# Tuning an antibody against a helical DUF2564 protein

The target was a DUF2564 domain-containing protein from Bacillaceae. Its site was a largely helical surface that mixed charged and hydrophobic side chains.

Target sequence: MSNFNNFEDVEMKVKAAQRLVGYATMSMDKQQLTDASTAISQAREQLEKMKGLATDLDDEFLMKQEEDLTQVEHQLREAQI

Starting antibody Fv: VH: QVQLQESGPGLVKPSETLSLTCTVSGFSVGDYELHWVRQAPGKGLEWLGVIFLGGYTIYNTPFTSRLTISVDTSKNQFSLKLSSVTAADTAVYYCARVGSSALAHWGQGTLVTVSS VL: EIVLTQSPDFQSVTPKEKVTITCRASQSVGTNLHWYQQKPDQSPKLLIKHASTLQSGIPSRFSGSGSGTDFTLTINSLEAEDAATYYCQQDHGAFDTFGQGTKLEIK

Modelled complex:
Amino acid sequence: MSNFNNFEDVEMKVKAAQRLVGYATMSMDKQQLTDASTAISQAREQLEKMKGLATDLDDEFLMKQEEDLTQVEHQLREAQI
Amino acid sequence: QVQLQESGPGLVKPSETLSLTCTVSGFSVGDYELHWVRQAPGKGLEWLGVIFLGGYTIYNTPFTSRLTISVDTSKNQFSLKLSSVTAADTAVYYCARVGSSALAHWGQGTLVTVSS
Amino acid sequence: EIVLTQSPDFQSVTPKEKVTITCRASQSVGTNLHWYQQKPDQSPKLLIKHASTLQSGIPSRFSGSGSGTDFTLTINSLEAEDAATYYCQQDHGAFDTFGQGTKLEIK
Repeated sequence: MSNFNNFEDVEMKVKAAQRLVGYATMSMDKQQLTDASTAISQAREQLEKMKGLATDLDDEFLMKQEEDLTQVEHQLREAQI
Repeated sequence: QVQLQESGPGLVKPSETLSLTCTVSGFSVGDYELHWVRQAPGKGLEWLGVIFLGGYTIYNTPFTSRLTISVDTSKNQFSLKLSSVTAADTAVYYCARVGSSALAHWGQGTLVTVSS
Repeated sequence: EIVLTQSPDFQSVTPKEKVTITCRASQSVGTNLHWYQQKPDQSPKLLIKHASTLQSGIPSRFSGSGSGTDFTLTINSLEAEDAATYYCQQDHGAFDTFGQGTKLEIK
């Protein structure tokens, strides 16, 4: 039986976005930057879905994910100016 | 139940390509971050690389030119290819999957010996 | 690259004692630091995730603490089956890294 759930999925996707942005901004390779942008979009989609399903008990988790994702969205945008 | 199992040749000649497969069950390879880690005899754990959802990869710096990680969703497998091997590549090779971020699920490991 | 340095490399310990293992990161990893146990001839087993969260199924004598660069794994009453090598691992940066390991043996 899988222990994976929607909160673990959002955590995994936000972490993946962080790592791919870090990797892409080290290389500035066009394909890696595009892949990082796609990973951010997937993480954002899942995070917004979870905000719609969450209870007050989940607030600290979701705030952490929002902070992390916002930071990498900013990081990638800044790297491409 | 999440399970991972490494398979492949236990003996590889120098300069050839080391090729391993991780067969998984209890989840789809396309849905999770999947890692390869190795351990030389008597030594510590060495991270090799990761393949993400969507097929994106990151390879540890020493392996960038020699390592390929790929996924076969139809067989529910992911694989490792390490080219131009030497004796320094002799190790136990593990496949692993994240739970959410930490490596919660590991295969049993397979020893690959590089020897003439 | 984020280097993780564990201390000590090796420790011989008596059952029921409190054991502390440290991991220092060369730069901040926030709470993205995880601990693994590896017994001889076995795969690593996740003990602690995110610095301090006990993995399901792990005995409560294990605990973790720290953030940023300084982390500690504590075993609060060592049992014989805790003889193993312990690794810290970070996944904060683009590349994962492991500490060099701390081997615990029973006196």

Every structure and binding outcome here came from computation, not experiment. Numbering is sequential along each chain, and antibody residues are labelled heavy or light. Each design was made from, and compared with, the best so far, called the baseline.

## 1. Heavy 58 and light 94

Heavy Ile58 to Leu was paired with light Ala94 to Glu. The isoleucine had rested against target Arg19, Leu20 and Tyr23, and the alanine against that same tyrosine. Computed binding went down sharply, and no reliable pose emerged to show which substitution was responsible.

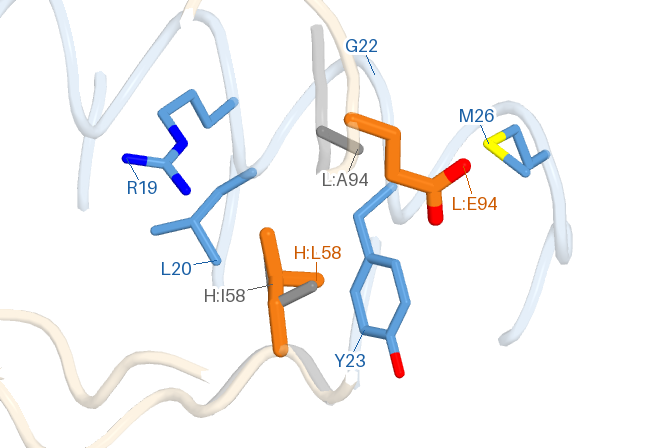
Heavy Ile58 to Leu and light Ala94 to Glu, overlaid on the baseline pose, with old side chains gray, new ones orange and target residues, including Arg19 and Tyr23, blue. Throughout, dashed lines are the polar contacts of just the one model drawn; the text follows the consensus of the predictions, so the two can differ.

## 2. Light 93

Light Gly93 to Leu enlarged a residue that had only grazed target Arg19. Computed binding held about level, so the baseline stayed. A backbone hydrogen bond to Arg19 appeared, perhaps offset by heavy Ser100 losing its packing against target Glu11.

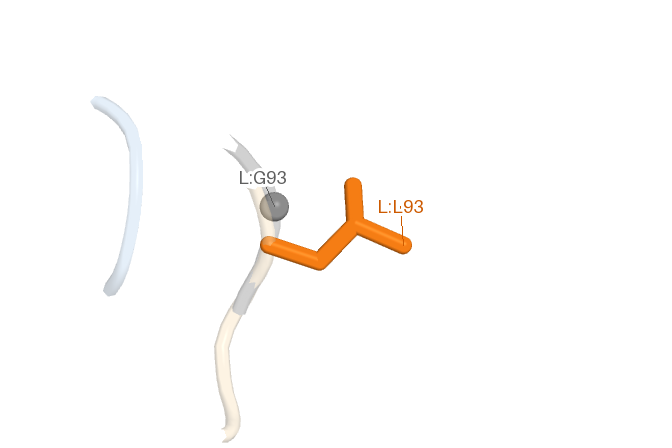
Light Gly93 to Leu, with no target residue near enough to draw.

## 3. Heavy 99

Heavy Gly99 to Thr altered a CDR-H3 position in faint contact with target Glu8. There was little change in computed binding, and glycine was retained. Threonine engaged Glu8 just as faintly, suggesting that its side chain added little.

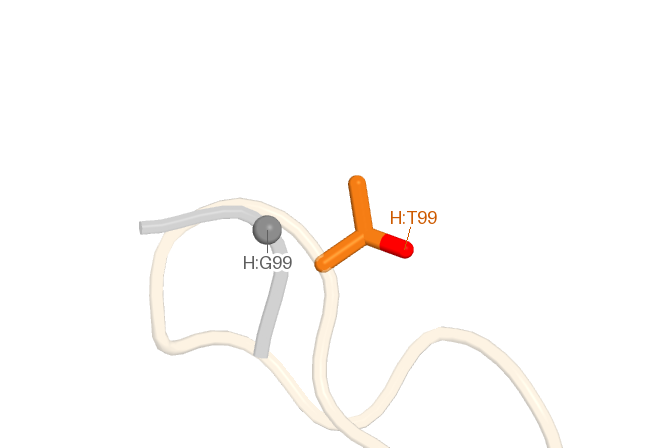
Heavy Gly99 to Thr, with no target residue within drawing distance.

## 4. Heavy 26 and 56

This design combined heavy Gly26 to Tyr with heavy Tyr56 to Arg. The glycine had no consistent target contact, while Tyr56 lay against target Leu20 and Asp35. Computed binding went up, making this the baseline.

Heavy Arg56 kept that packing and added a hydrogen bond to target Gln42, as its long stem and polar tip allowed. Heavy Tyr26 found no stable partner, but the pairing left the credit unresolved.

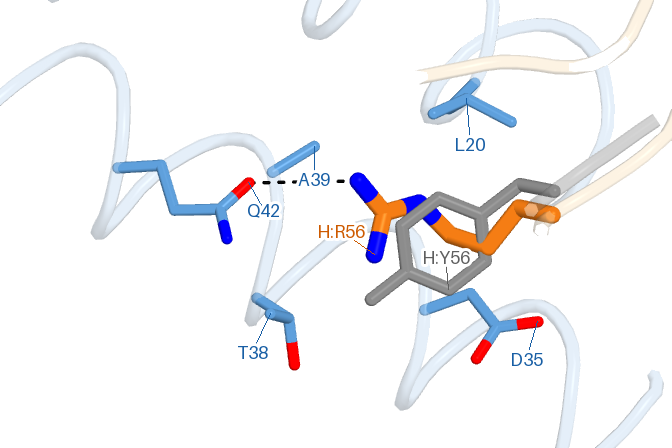
Heavy Tyr56 to Arg beside target Leu20, Asp35 and Gln42.

## 5. Heavy 56 and light 32

Heavy Arg56 to Tyr came with light Asn32 to Asp. The arginine had contacted target Leu20, Asp35 and Gln42, and the asparagine had hydrogen-bonded to target Lys15. Computed binding hardly moved, and neither substitution was kept.

Light Asp32 formed a salt bridge with Lys15, while heavy Tyr56 met target Leu20, Asp35 and Thr38 without the Gln42 bond. Gains and losses may have cancelled.

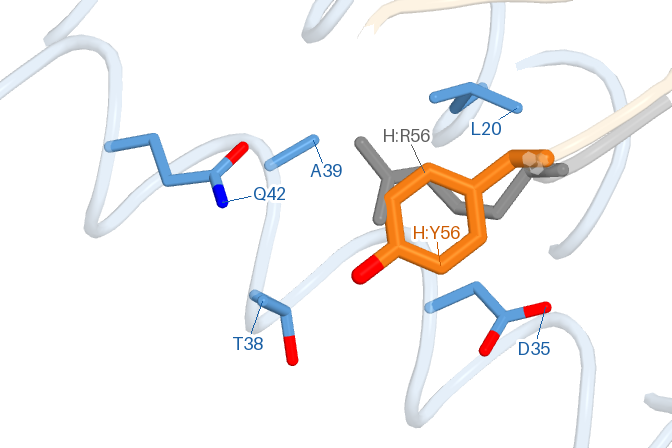
Heavy Arg56 to Tyr near target Leu20, Asp35, Thr38 and Gln42.

## 6. Heavy 32

Heavy Tyr32 to Leu replaced a ring that had leaned on target Met12. Computed binding went down. Leucine scarcely reached Met12, and heavy Ser100 lost its hydrogen bond and packing with target Glu11. The longer aromatic side chain probably spanned this gap better.

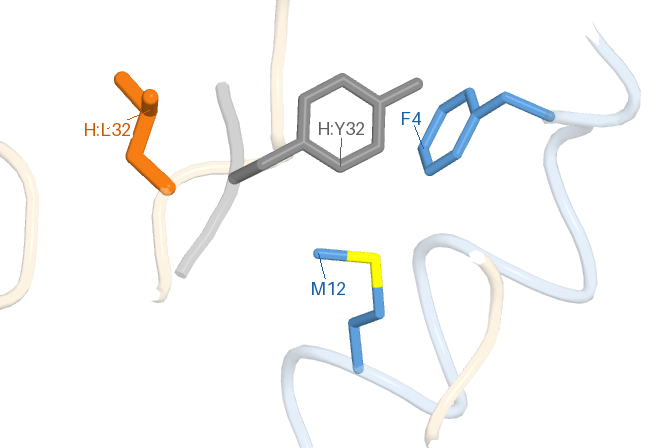
Heavy Tyr32 to Leu with target Phe4 and Met12.

## 7. Heavy 101

Heavy Ser101 to Leu exchanged a small polar residue that had touched target Lys15. Computed binding went up, and the substitution joined the baseline.

Leucine spread across target Glu11, Met12 and Lys15, plausibly covering the methionine and the nonpolar stems of its charged neighbours. Light Gly93 and Ala94 also gained backbone hydrogen bonds to target Arg19, although heavy Val98 let go of Met12 and heavy Ser100 of Glu11.

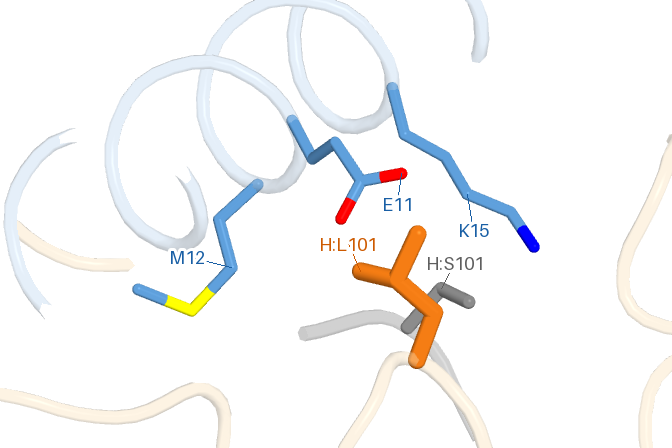
Heavy Ser101 to Leu among target Glu11, Met12 and Lys15.

## 8. Heavy 31 and 58

Heavy Asp31 to Met accompanied heavy Ile58 to Trp. The aspartate had merely brushed target Met12, whereas the isoleucine sat against target Arg19, Leu20 and Tyr23. The pair sent computed binding far down, leaving no trustworthy pose. Tryptophan may have fitted the isoleucine's niche poorly, but it was not tested alone.

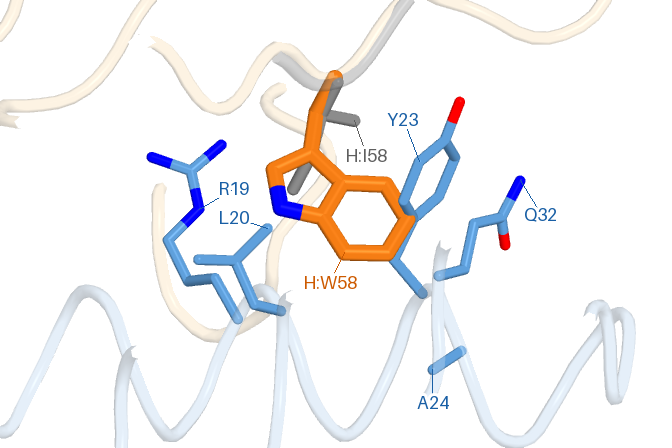
Heavy Ile58 to Trp, overlaid on the baseline pose near target Arg19, Leu20 and Tyr23.

## 9. Light 94 and 95

Light Ala94 to Arg was combined with light Phe95 to Val. Both original residues had touched target Tyr23; the alanine also made a backbone hydrogen bond to target Arg19, and the phenylalanine reached target Met26. Computed binding went down steeply, and the antibody could not be placed with confidence. A positive charge near Arg19 and the loss of a ring were both possible causes.

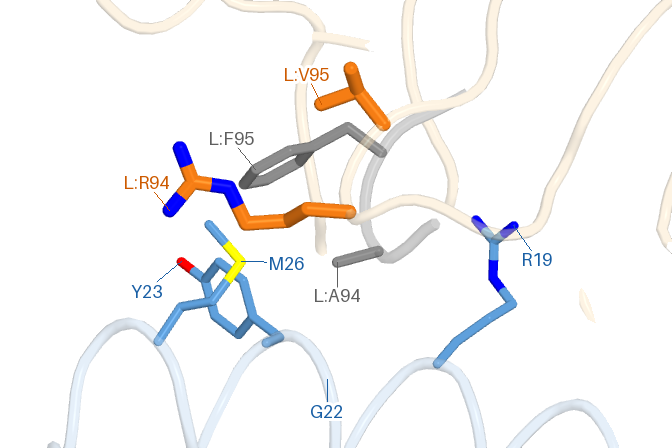
Light Ala94 to Arg and Phe95 to Val beside target Arg19, Tyr23 and Met26.

## 10. Light 94 and 95 again

Light Ala94 to Gln and light Phe95 to Trp enlarged the same pair, which had engaged target Arg19, Tyr23 and Met26. Computed binding went down by a wide margin.

Both new residues nevertheless met Tyr23 and Met26, and glutamine also reached target Gly22. The backbone bond to Arg19 was absent, but the contacts did not clearly explain so large a drop.

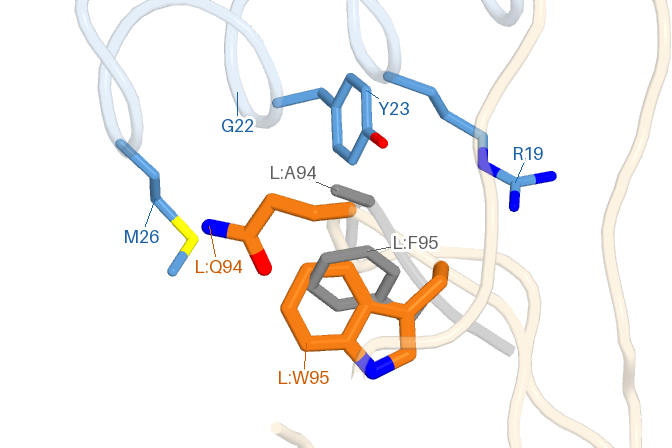
Light Ala94 to Gln and Phe95 to Trp with target Gly22, Tyr23 and Met26.

## 11. Heavy 101 again

Heavy Leu101 to Gln put an amide where leucine had covered target Glu11, Met12 and Lys15. This alone drove computed binding far down. Glutamine only skimmed Glu11, and light Ala94 lost its backbone bond to target Arg19. A long polar side chain apparently settled poorly here.

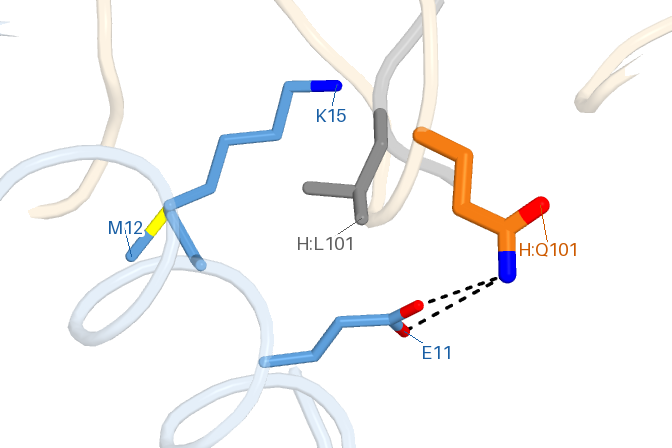
Heavy Leu101 to Gln near target Glu11, Met12 and Lys15.

## 12. Light 94 and 96

Light Ala94 to Gln was joined by light Asp96 to Glu. The alanine had contacted target Tyr23 and Arg19, and the aspartate had formed a salt bridge with that arginine. Computed binding went down heavily, with no dependable pose. Glutamate preserved the charge, so its extra length, the bulkier glutamine or both may have disturbed the fit.

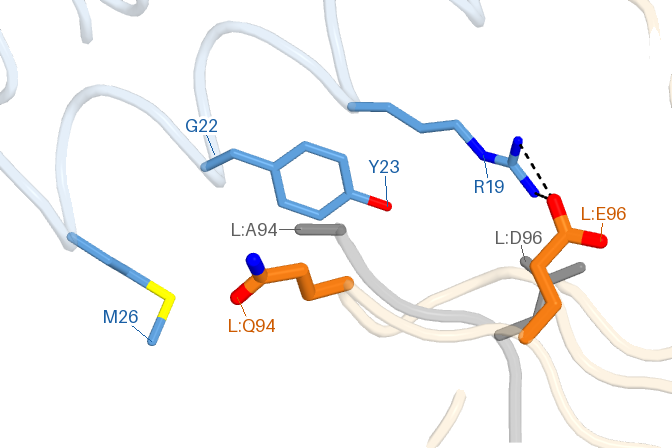
Light Ala94 to Gln and Asp96 to Glu around target Arg19 and Tyr23.

## 13. Heavy 58 and light 92

Heavy Ile58 to Ala shortened the side chain lying on target Arg19, Leu20 and Tyr23, while light His92 to Asp changed a marginal neighbour of Arg19. Computed binding went a long way down, and the pose was uncertain. Lost hydrophobic packing was a plausible cause, though inseparable from the added charge.

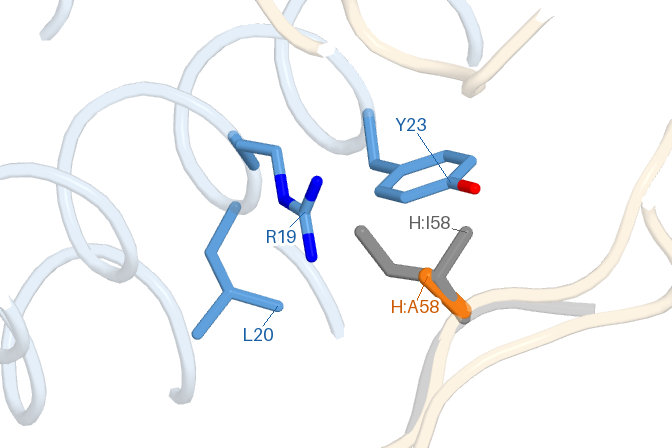
Heavy Ile58 to Ala with target Arg19, Leu20 and Tyr23.

## 14. Heavy 52 and 56

Heavy Phe52 to Leu was made alongside heavy Arg56 to Tyr. The phenylalanine had touched target Ala16 and Leu20, and the arginine target Leu20, Asp35 and Gln42. With these, computed binding went up, and both were carried forward.

Heavy Leu52 kept the ring's partners and added target Arg19, while heavy Tyr56 held Leu20 and Asp35. Elsewhere, heavy Tyr32 gained a hydrogen bond to target Glu8, though losses included heavy Leu101's contact with target Met12. Leucine may have let the loops settle more favorably, but no design isolated it.

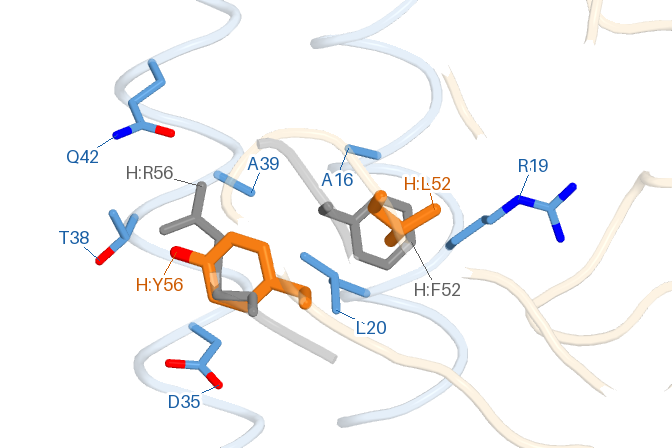
Heavy Phe52 to Leu and Arg56 to Tyr beside target Ala16, Arg19, Leu20 and Asp35.

## 15. Heavy 26 and 101

Heavy Tyr26 to Gly was coupled with heavy Leu101 to Asn. The tyrosine had grazed target Met1 and Ser2, and the leucine now rested on target Glu11 and Lys15. Computed binding was essentially unchanged, so the baseline stood.

Glycine remained peripheral, and asparagine kept only Lys15. The contacts did not explain this tolerance, though asparagine, like serine, may have been short enough to fit where glutamine did not.

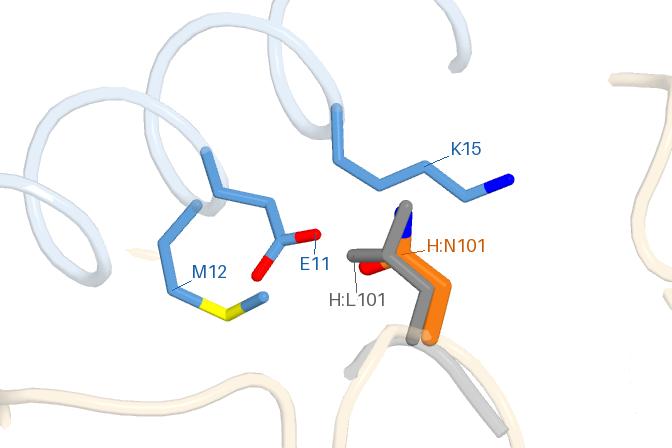
Heavy Leu101 to Asn among target Glu11, Met12 and Lys15.

## The resulting antibody

Design 14 ranked best, with a confidently modelled interface and computed binding far above the start. Its net substitutions were heavy Gly26 to Tyr, Phe52 to Leu and Ser101 to Leu.

Final sequence: VH: QVQLQESGPGLVKPSETLSLTCTVSYFSVGDYELHWVRQAPGKGLEWLGVILLGGYTIYNTPFTSRLTISVDTSKNQFSLKLSSVTAADTAVYYCARVGSLALAHWGQGTLVTVSS VL: EIVLTQSPDFQSVTPKEKVTITCRASQSVGTNLHWYQQKPDQSPKLLIKHASTLQSGIPSRFSGSGSGTDFTLTINSLEAEDAATYYCQQDHGAFDTFGQGTKLEIK

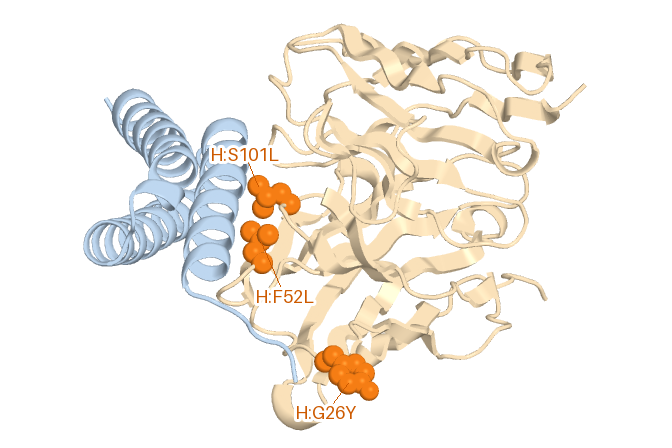
The final complex, with the target pale blue, the antibody pale orange and side chains differing from the start as orange spheres.

## What this target wants

The predictions favored hydrophobic packing along the target's helical face: heavy Leu53 and Val98 on Met12, heavy Leu52 and Tyr56 on Leu20, and heavy Ile58 with light Ala94 and Phe95 around Tyr23. Acidic partners met the target's positive charges, with light Asp91 at Lys15, and heavy Glu33 and light Asp96 at Arg19.

They also favored tyrosine over leucine at heavy 32, and leucine at heavy 101, where asparagine appeared tolerable but glutamine was costly. Heavy 56 accommodated tyrosine or arginine. Every design that replaced heavy Ile58 or light Ala94 sent computed binding far down. Those substitutions always came in pairs, so the cautious reading is to keep the branched isoleucine and small alanine, and avoid reshaping the cluster around target Arg19 and Tyr23.